Student: The target is a putative quinol monooxygenase from Acholeplasma, possibly just one domain: MNKFSLFGKFTVQEGKRDSMVEILLEAASSMKNLLECEIYLVNTSKDEPNTVYVYEVWSNENAHQESLTLE

The starting binder is a nanobody: QVQLQESGGGLVQAGGSLRLSCAASGTDLSGKSVGWYRQAPGKERELVAGIVKNDVEFYADSVKGRFTISRDNAKNTVYLQMNSLKPEDTAVYYCAVNKRMGRSFLSRAPYWGQGTQVTVSS

The two are predicted to dock like this:
Amino acid sequence: MNKFSLFGKFTVQEGKRDSMVEILLEAASSMKNLLECEIYLVNTSKDEPNTVYVYEVWSNENAHQESLTLE
Amino acid sequence: QVQLQESGGGLVQAGGSLRLSCAASGTDLSGKSVGWYRQAPGKERELVAGIVKNDVEFYADSVKGRFTISRDNAKNTVYLQMNSLKPEDTAVYYCAVNKRMGRSFLSRAPYWGQGTQVTVSS
């Protein structure tokens, strides 16, 4: 079974990057309960003040797909 | 039970504007992540814009400054205002909702509409 990874770039409205980071970190905290979510990283850079990057690794694609409907 | 219905597509000349609507039933869009995606013939579906909790908005670089996403919670509807349209914006546009407060909008959502065609002539 191949690992499933996602890389996302979000260009956020000016002045709202910290709010987006808070939302994403809350999502990351909820993912710690899922053994199949192996990596969930939220990254920012001073050189890109409106950008947030997210990197995820899941044990398989189905695990990620099922996670989208969890409450 | 979750149903999404896109509307507002059509044929428009380059430089024109359209406003897309995504009306939801079977779920309350308030506080959820809603994204607009598009798929042109022969291309993969790509994220165009999204709105998350507290109405934080994000956009693909290709549409930033031209497209605006918004949400009307009283109507359970999300809009995409598309200005300064270009022929490369031609695609079927889909809205999608993600129940999780997610960030994986780029390629994944659990609930999708049927799509609305936008055609921009040069």

How does it sit?

Tutor: Every structure and outcome here is computed by assessing modelled interfaces, not measured. Numbering runs sequentially along each chain. In CDR2, the binder's V56 and F58 rest on a hydrophobic patch around target M20, while K53 forms a salt bridge with target E26. In CDR3, F105 and L106 lie against the strand carrying target G8 and F10, and K99 and R108 pair with target E71 and E61.

Student: Where does a candidate with Y59K and R100F stand against this working design?

Tutor: Behind it in predicted binding. K59 keeps the backbone hydrogen bond to target T11. F100 leans on target A27 but cannot make arginine's hydrogen bond to target S30, which may be the cost.

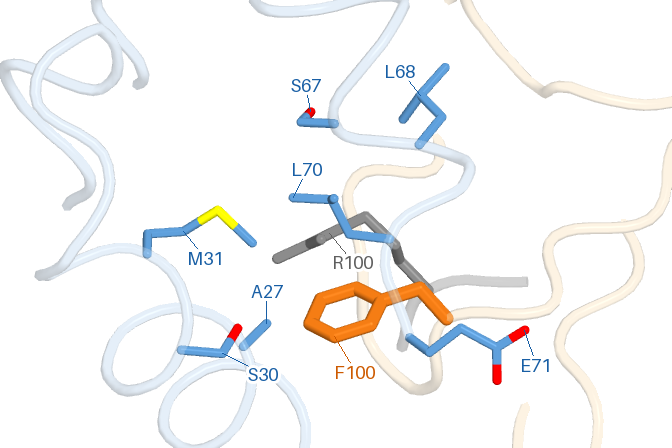
R100F near target A27 and S30, with the old side chain gray, the new one orange and target residues blue. The close-ups each come from a single predicted structure, whose polar contacts are dashed; the text goes by what most predictions agree on, which may be fewer bonds.

Student: Is E57R with S107N an upgrade?

Tutor: No, a predicted sideways move. Position 57 bonds to target Q13 through its backbone, which plausibly explains why it tolerates a charge reversal. Neither residue at 107 makes steady contact.

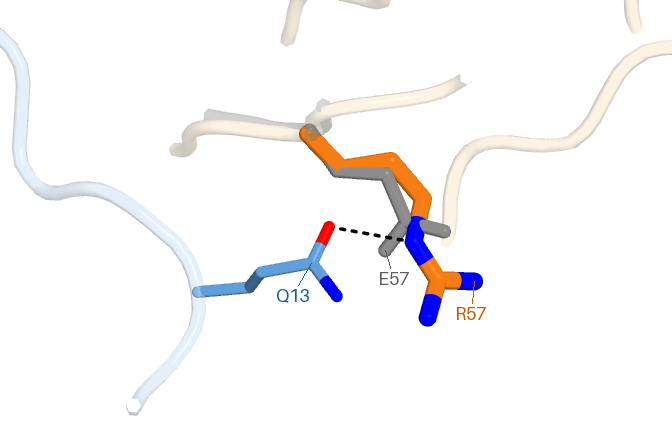
E57R beside target Q13.

Student: Would F58V with R103D make binding worse or better?

Tutor: Neither, by prediction. The smaller V58 still reaches target F10, V12 and M20. R103 only grazes the target, while D103 gains contact with target Y40 but sits near the like-charged target E56.

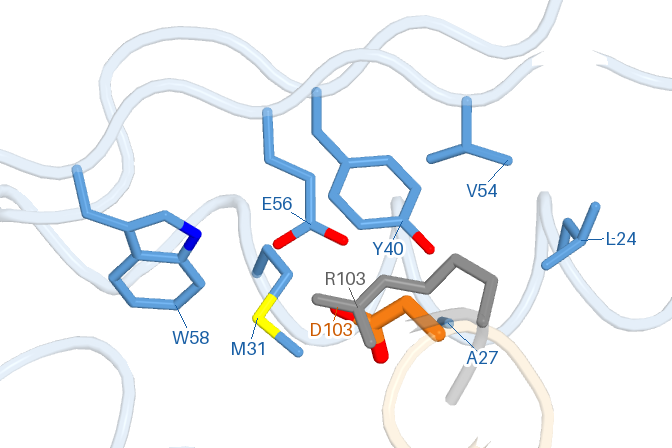
R103D near target Y40 and E56.

Student: With D55R and P110I, does the binder hold on as well?

Tutor: No, it is predicted to hold far less well. D55 only brushes target Q13, and P110 rests on target L68. Proline's rigidity may support CDR3, but the candidate has no reliable pose, so the cause stays uncertain.

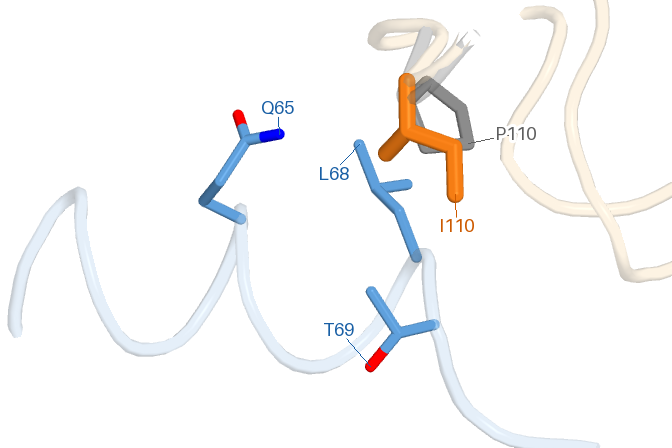
P110I near target L68 and T69.

Student: Is it a worse binder after V56T and R103A?

Tutor: No, it is predicted to bind better, and becomes the working design. T56 shifts from target M20 to V12. A103 nestles against target L6, F7, V54 and E56, with a backbone hydrogen bond to the last. A small side chain probably lets the loop approach the sheet, though the edits aren't separated. The binder's framework contacts with target K9 and T11 disappear.

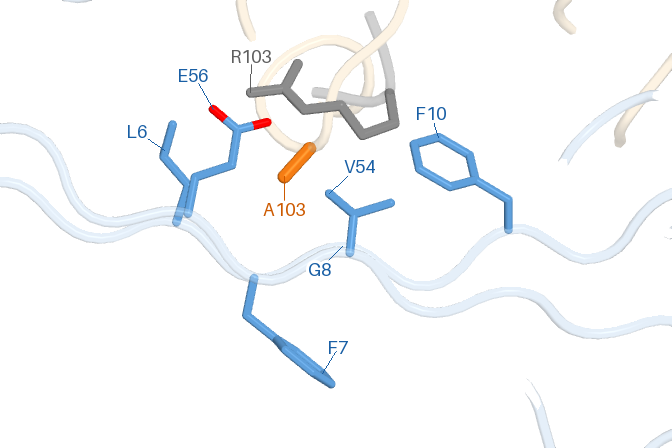
R103A near target L6, F7, V54 and E56, with the old binder laid onto the new pose.

Student: Do A103L and P110L make it stick better?

Tutor: No, predicted binding worsens. L103 leaves the sheet for target M31, giving up the backbone bond, and L110 keeps target T69 but loses L68. Leucine may be too bulky for alanine's niche.

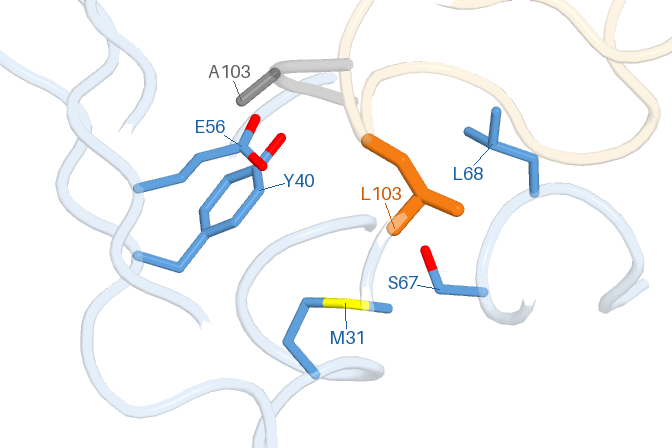
A103L near target M31 and E56, with the old binder laid onto the new pose.

Student: Where do N98F and G102N leave us?

Tutor: Far behind, in the prediction. N98 skims target L68, and F98 finds no steady partner. Unlike glycine, N102 presses on target Y40, while the binder's R100 and S104 lose hydrogen bonds to target S67 and H64. Crowding may displace the loop.

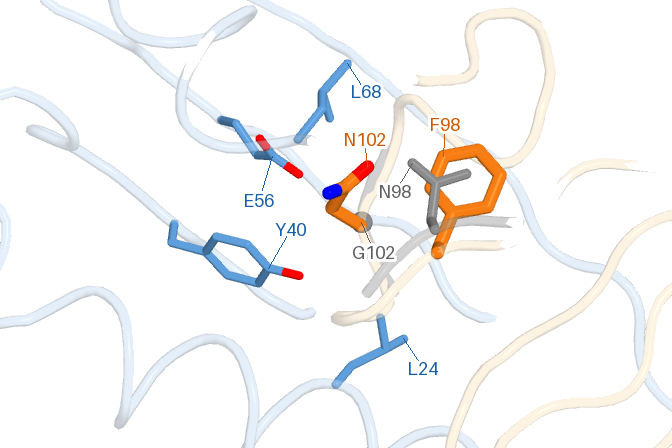
G102N and N98F near target Y40, E56 and L68.

Student: Is V52F with A103L an upgrade?

Tutor: No, a large predicted downgrade. F52 touches target M20 and I23, just as valine does. L103 loses the close fit against the sheet, and the binder's M101 comes off target F10 and M20, again suggesting too much bulk.

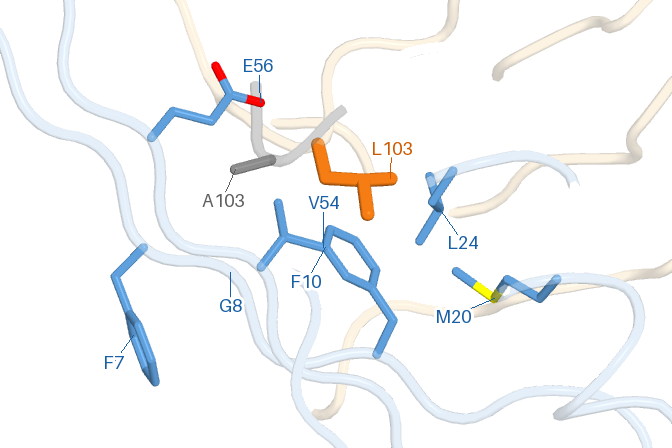
A103L near target F10 and E56.

Student: Would T56I with Y111W be worse or better?

Tutor: Better, by prediction, so both carry forward. Threonine touches target V12 alone, whereas isoleucine spans V12, K16, S19 and M20, a sensible match for that largely hydrophobic surface. W111 rests on target T69 as tyrosine does, and the binder's K99 and R100 gain hydrogen bonds to the nearby target backbone. Either edit could be responsible.

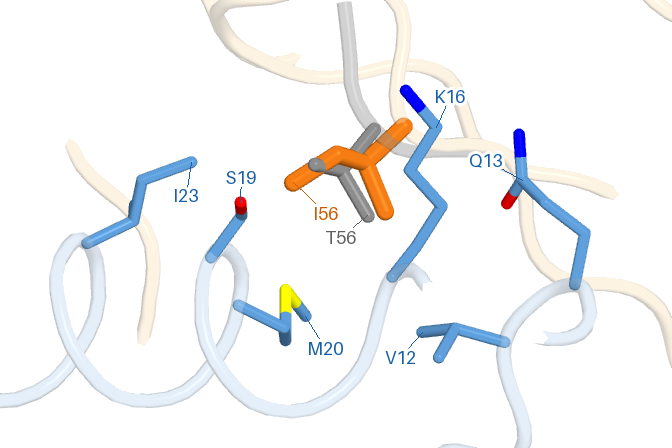
T56I among target V12, K16, S19 and M20.

Student: Does it hold on as well with E57N and M101I?

Tutor: Yes, about as well in the model. N57 keeps the backbone bond to target Q13. I101 covers target F10, M20 and L24 like methionine, and losing the backbone bond to target Y40 has no evident cost.

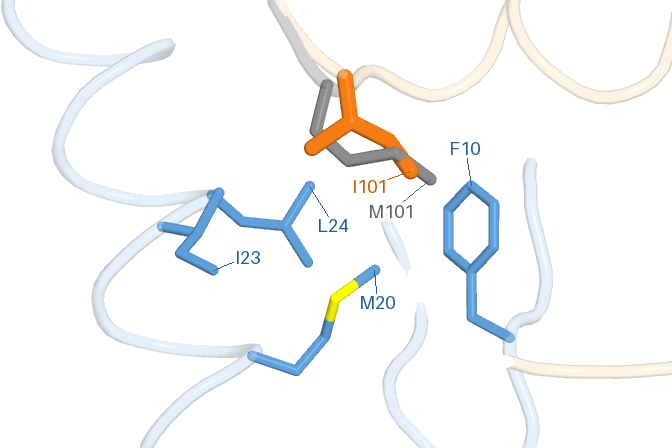
M101I against target F10, M20 and L24.

Student: Is it a worse binder after E57T and K99R?

Tutor: No, predicted binding improves, making this the working design. T57 adds a side-chain hydrogen bond to target Q13. R99 keeps lysine's contacts with target T69 and adds a salt bridge to target E71. Both additions plausibly help.

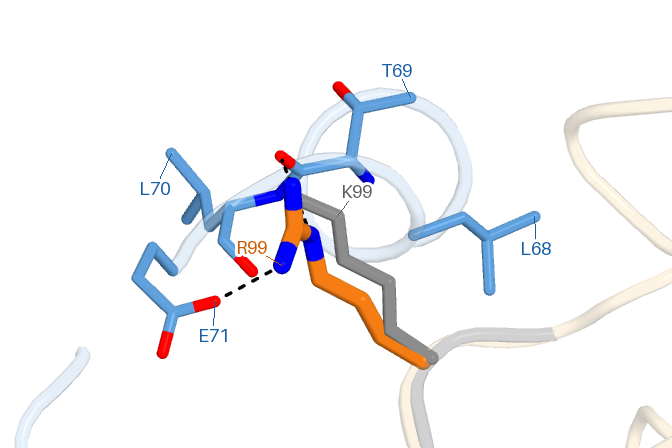
K99R beside target T69 and E71.

Student: Do K53R and G102S make it stick better?

Tutor: No, they weaken predicted binding. R53 preserves the contact with target I23 and the salt bridge to E26. Where glycine hardly touches, S102 hydrogen bonds to target E56. The contacts don't explain the decline, though the loop may need glycine's flexibility.

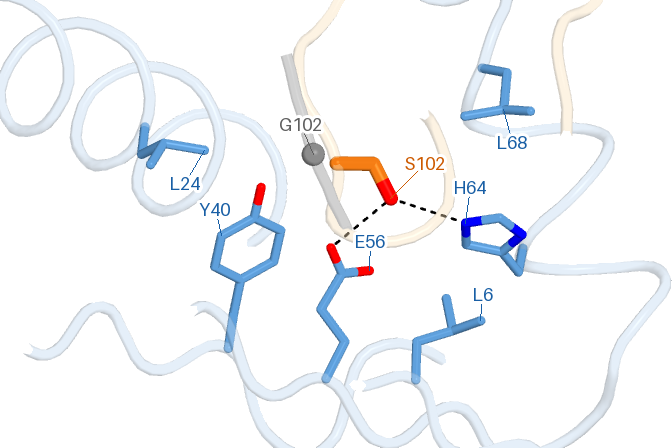
G102S near target E56 and H64.

Student: Where does I56V with G102S stand?

Tutor: Behind the working design, by prediction. The shorter V56 gives up target K16 and S19 and picks up I23. S102 bonds to target E56 and H64, but its neighbour A103 packs less fully. Extra hydrogen bonds need not mean a better fit.

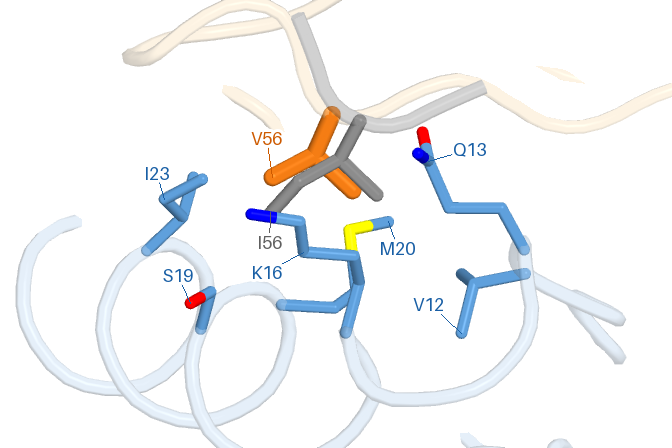
I56V near target V12, K16, S19, M20 and I23.

Student: Is I56V with M101F an upgrade?

Tutor: No, a predicted downgrade. F101 keeps methionine's contacts and adds target I23, but V56 loses target V12, K16 and S19. Reduced coverage there may matter, though the ring could also contribute.

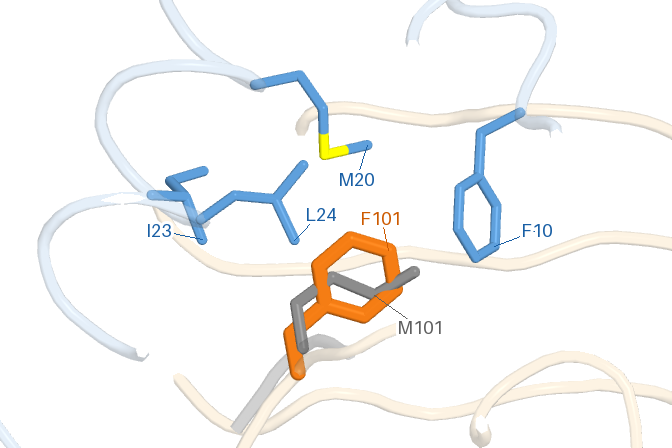
M101F against target F10, M20, I23 and L24.

Student: Would K53R with W111Y be worse or better?

Tutor: Worse, the model says. R53 again matches lysine's contacts. Y111 slips off target T69, and the binder's R99 loses its bond to that residue's backbone, so the larger tryptophan may steady this edge.

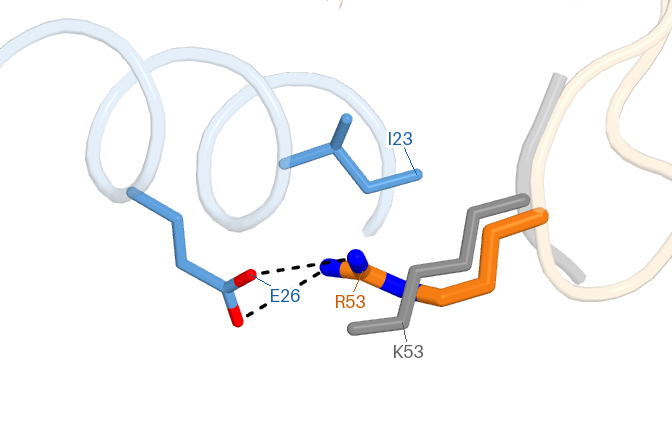
K53R beside target I23 and E26.

Student: Does it hold on as well with I56V and A103L?

Tutor: No, far less well in the prediction. V56 retains only target K16. Here L103 stays on the sheet and adds target G8 and F10, but the binder's S104 loses target L6 and H64. Leucine seems to fit only at its neighbours' expense.

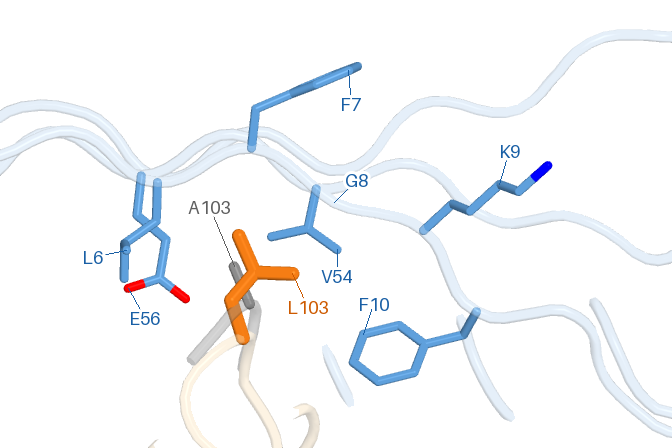
A103L against target L6, F7, G8, F10, V54 and E56.

Student: Is it a worse binder after K53N and F58G?

Tutor: No, predicted binding is about the same. N53 keeps target I23 but loses the salt bridge, and G58 gives up the packing on target F10, V12 and M20. The binder may compensate, as V52 settles on target M20 and I23, and D55 pairs with target K16.

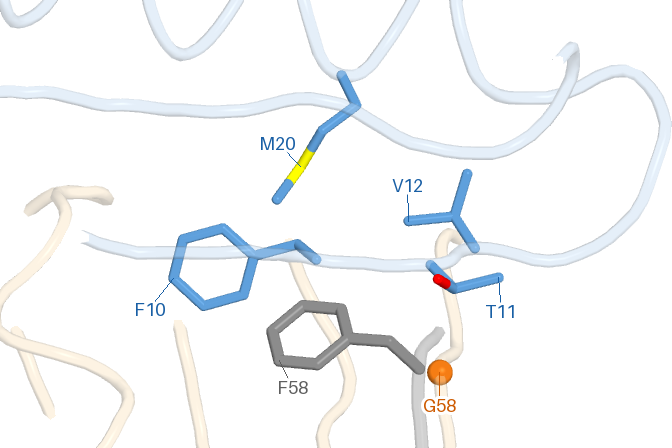
F58G near target F10, V12 and M20.

Student: Do R100Y and G102K make it stick better?

Tutor: No, predicted binding is far worse. Y100 keeps the bond to the backbone of target L70 but loses the one to S67. K102 pushes against target M31, Y40 and E56, where glycine takes almost no room, and the binder's I56 loses target V12 and M20. The long lysine may shift the whole fit.

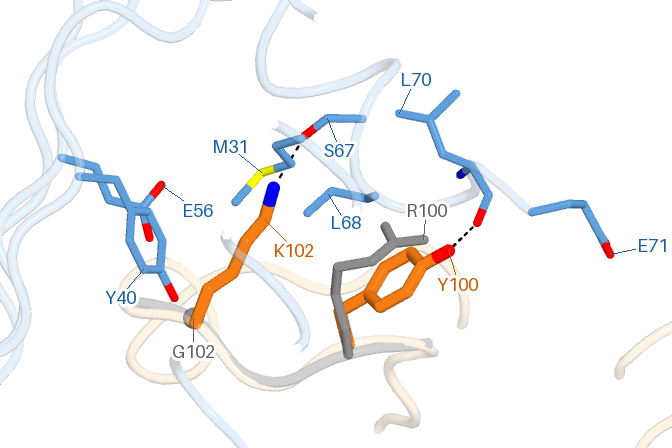
R100Y and G102K near target M31, Y40, E56, S67 and L70.

Student: Where does R100V with A103T stand?

Tutor: Far behind in predicted binding. V100 keeps target M31 but loses A27 and the bonds to the backbone of S67 and L70. T103 retains alanine's contacts and adds target G8 and a side-chain bond to target E56. That points toward losing arginine as the cause, although threonine's branching may also hurt.

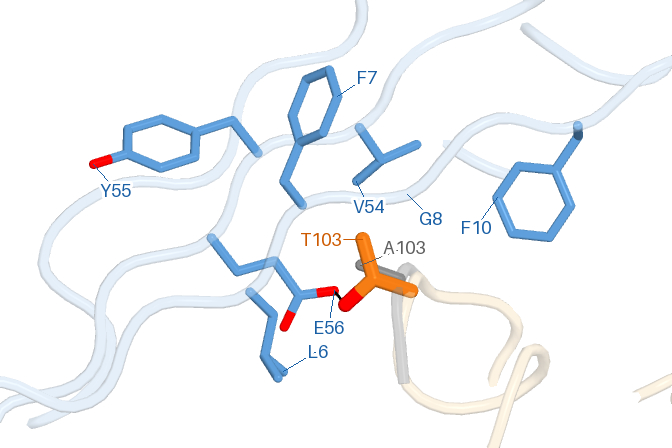
A103T against target L6, G8, V54 and E56.

Student: Which design is best overall?

Tutor: The one carrying V56I, E57T, K99R, R103A and Y111W, predicted to bind far better than the start: QVQLQESGGGLVQAGGSLRLSCAASGTDLSGKSVGWYRQAPGKERELVAGIVKNDITFYADSVKGRFTISRDNAKNTVYLQMNSLKPEDTAVYYCAVNRRMGASFLSRAPWWGQGTQVTVSS

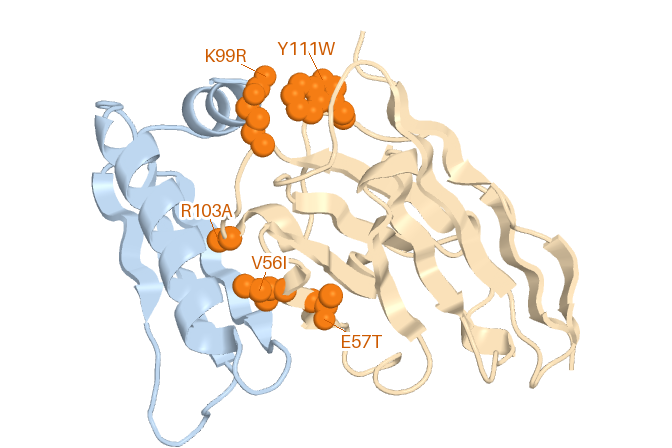
The final complex, with the target pale blue, the binder pale orange and side chains that differ from the start as orange spheres.

Student: So what does this target want from a binder?

Tutor: The predictions favor a CDR3 lying close against the target's sheet, with hydrophobic M101 on target F10, M20 and L24, followed by tiny G102 and A103. Along target S67 to E71, they favor the long hydrogen-bond donors R99 and R100, with P110 and W111 packing alongside. In CDR2, they favor isoleucine at 56 across target V12 to M20, and threonine at 57 bonding to target Q13. Positions 57 and 58 tolerate considerable variety, and the salt bridge from 53 appears dispensable.

Avoid enlarging 102 or 103, replacing R100 or P110, or shortening I56, since every candidate doing so has weaker predicted binding. Because the edits come in pairs, each of these preferences remains an inference.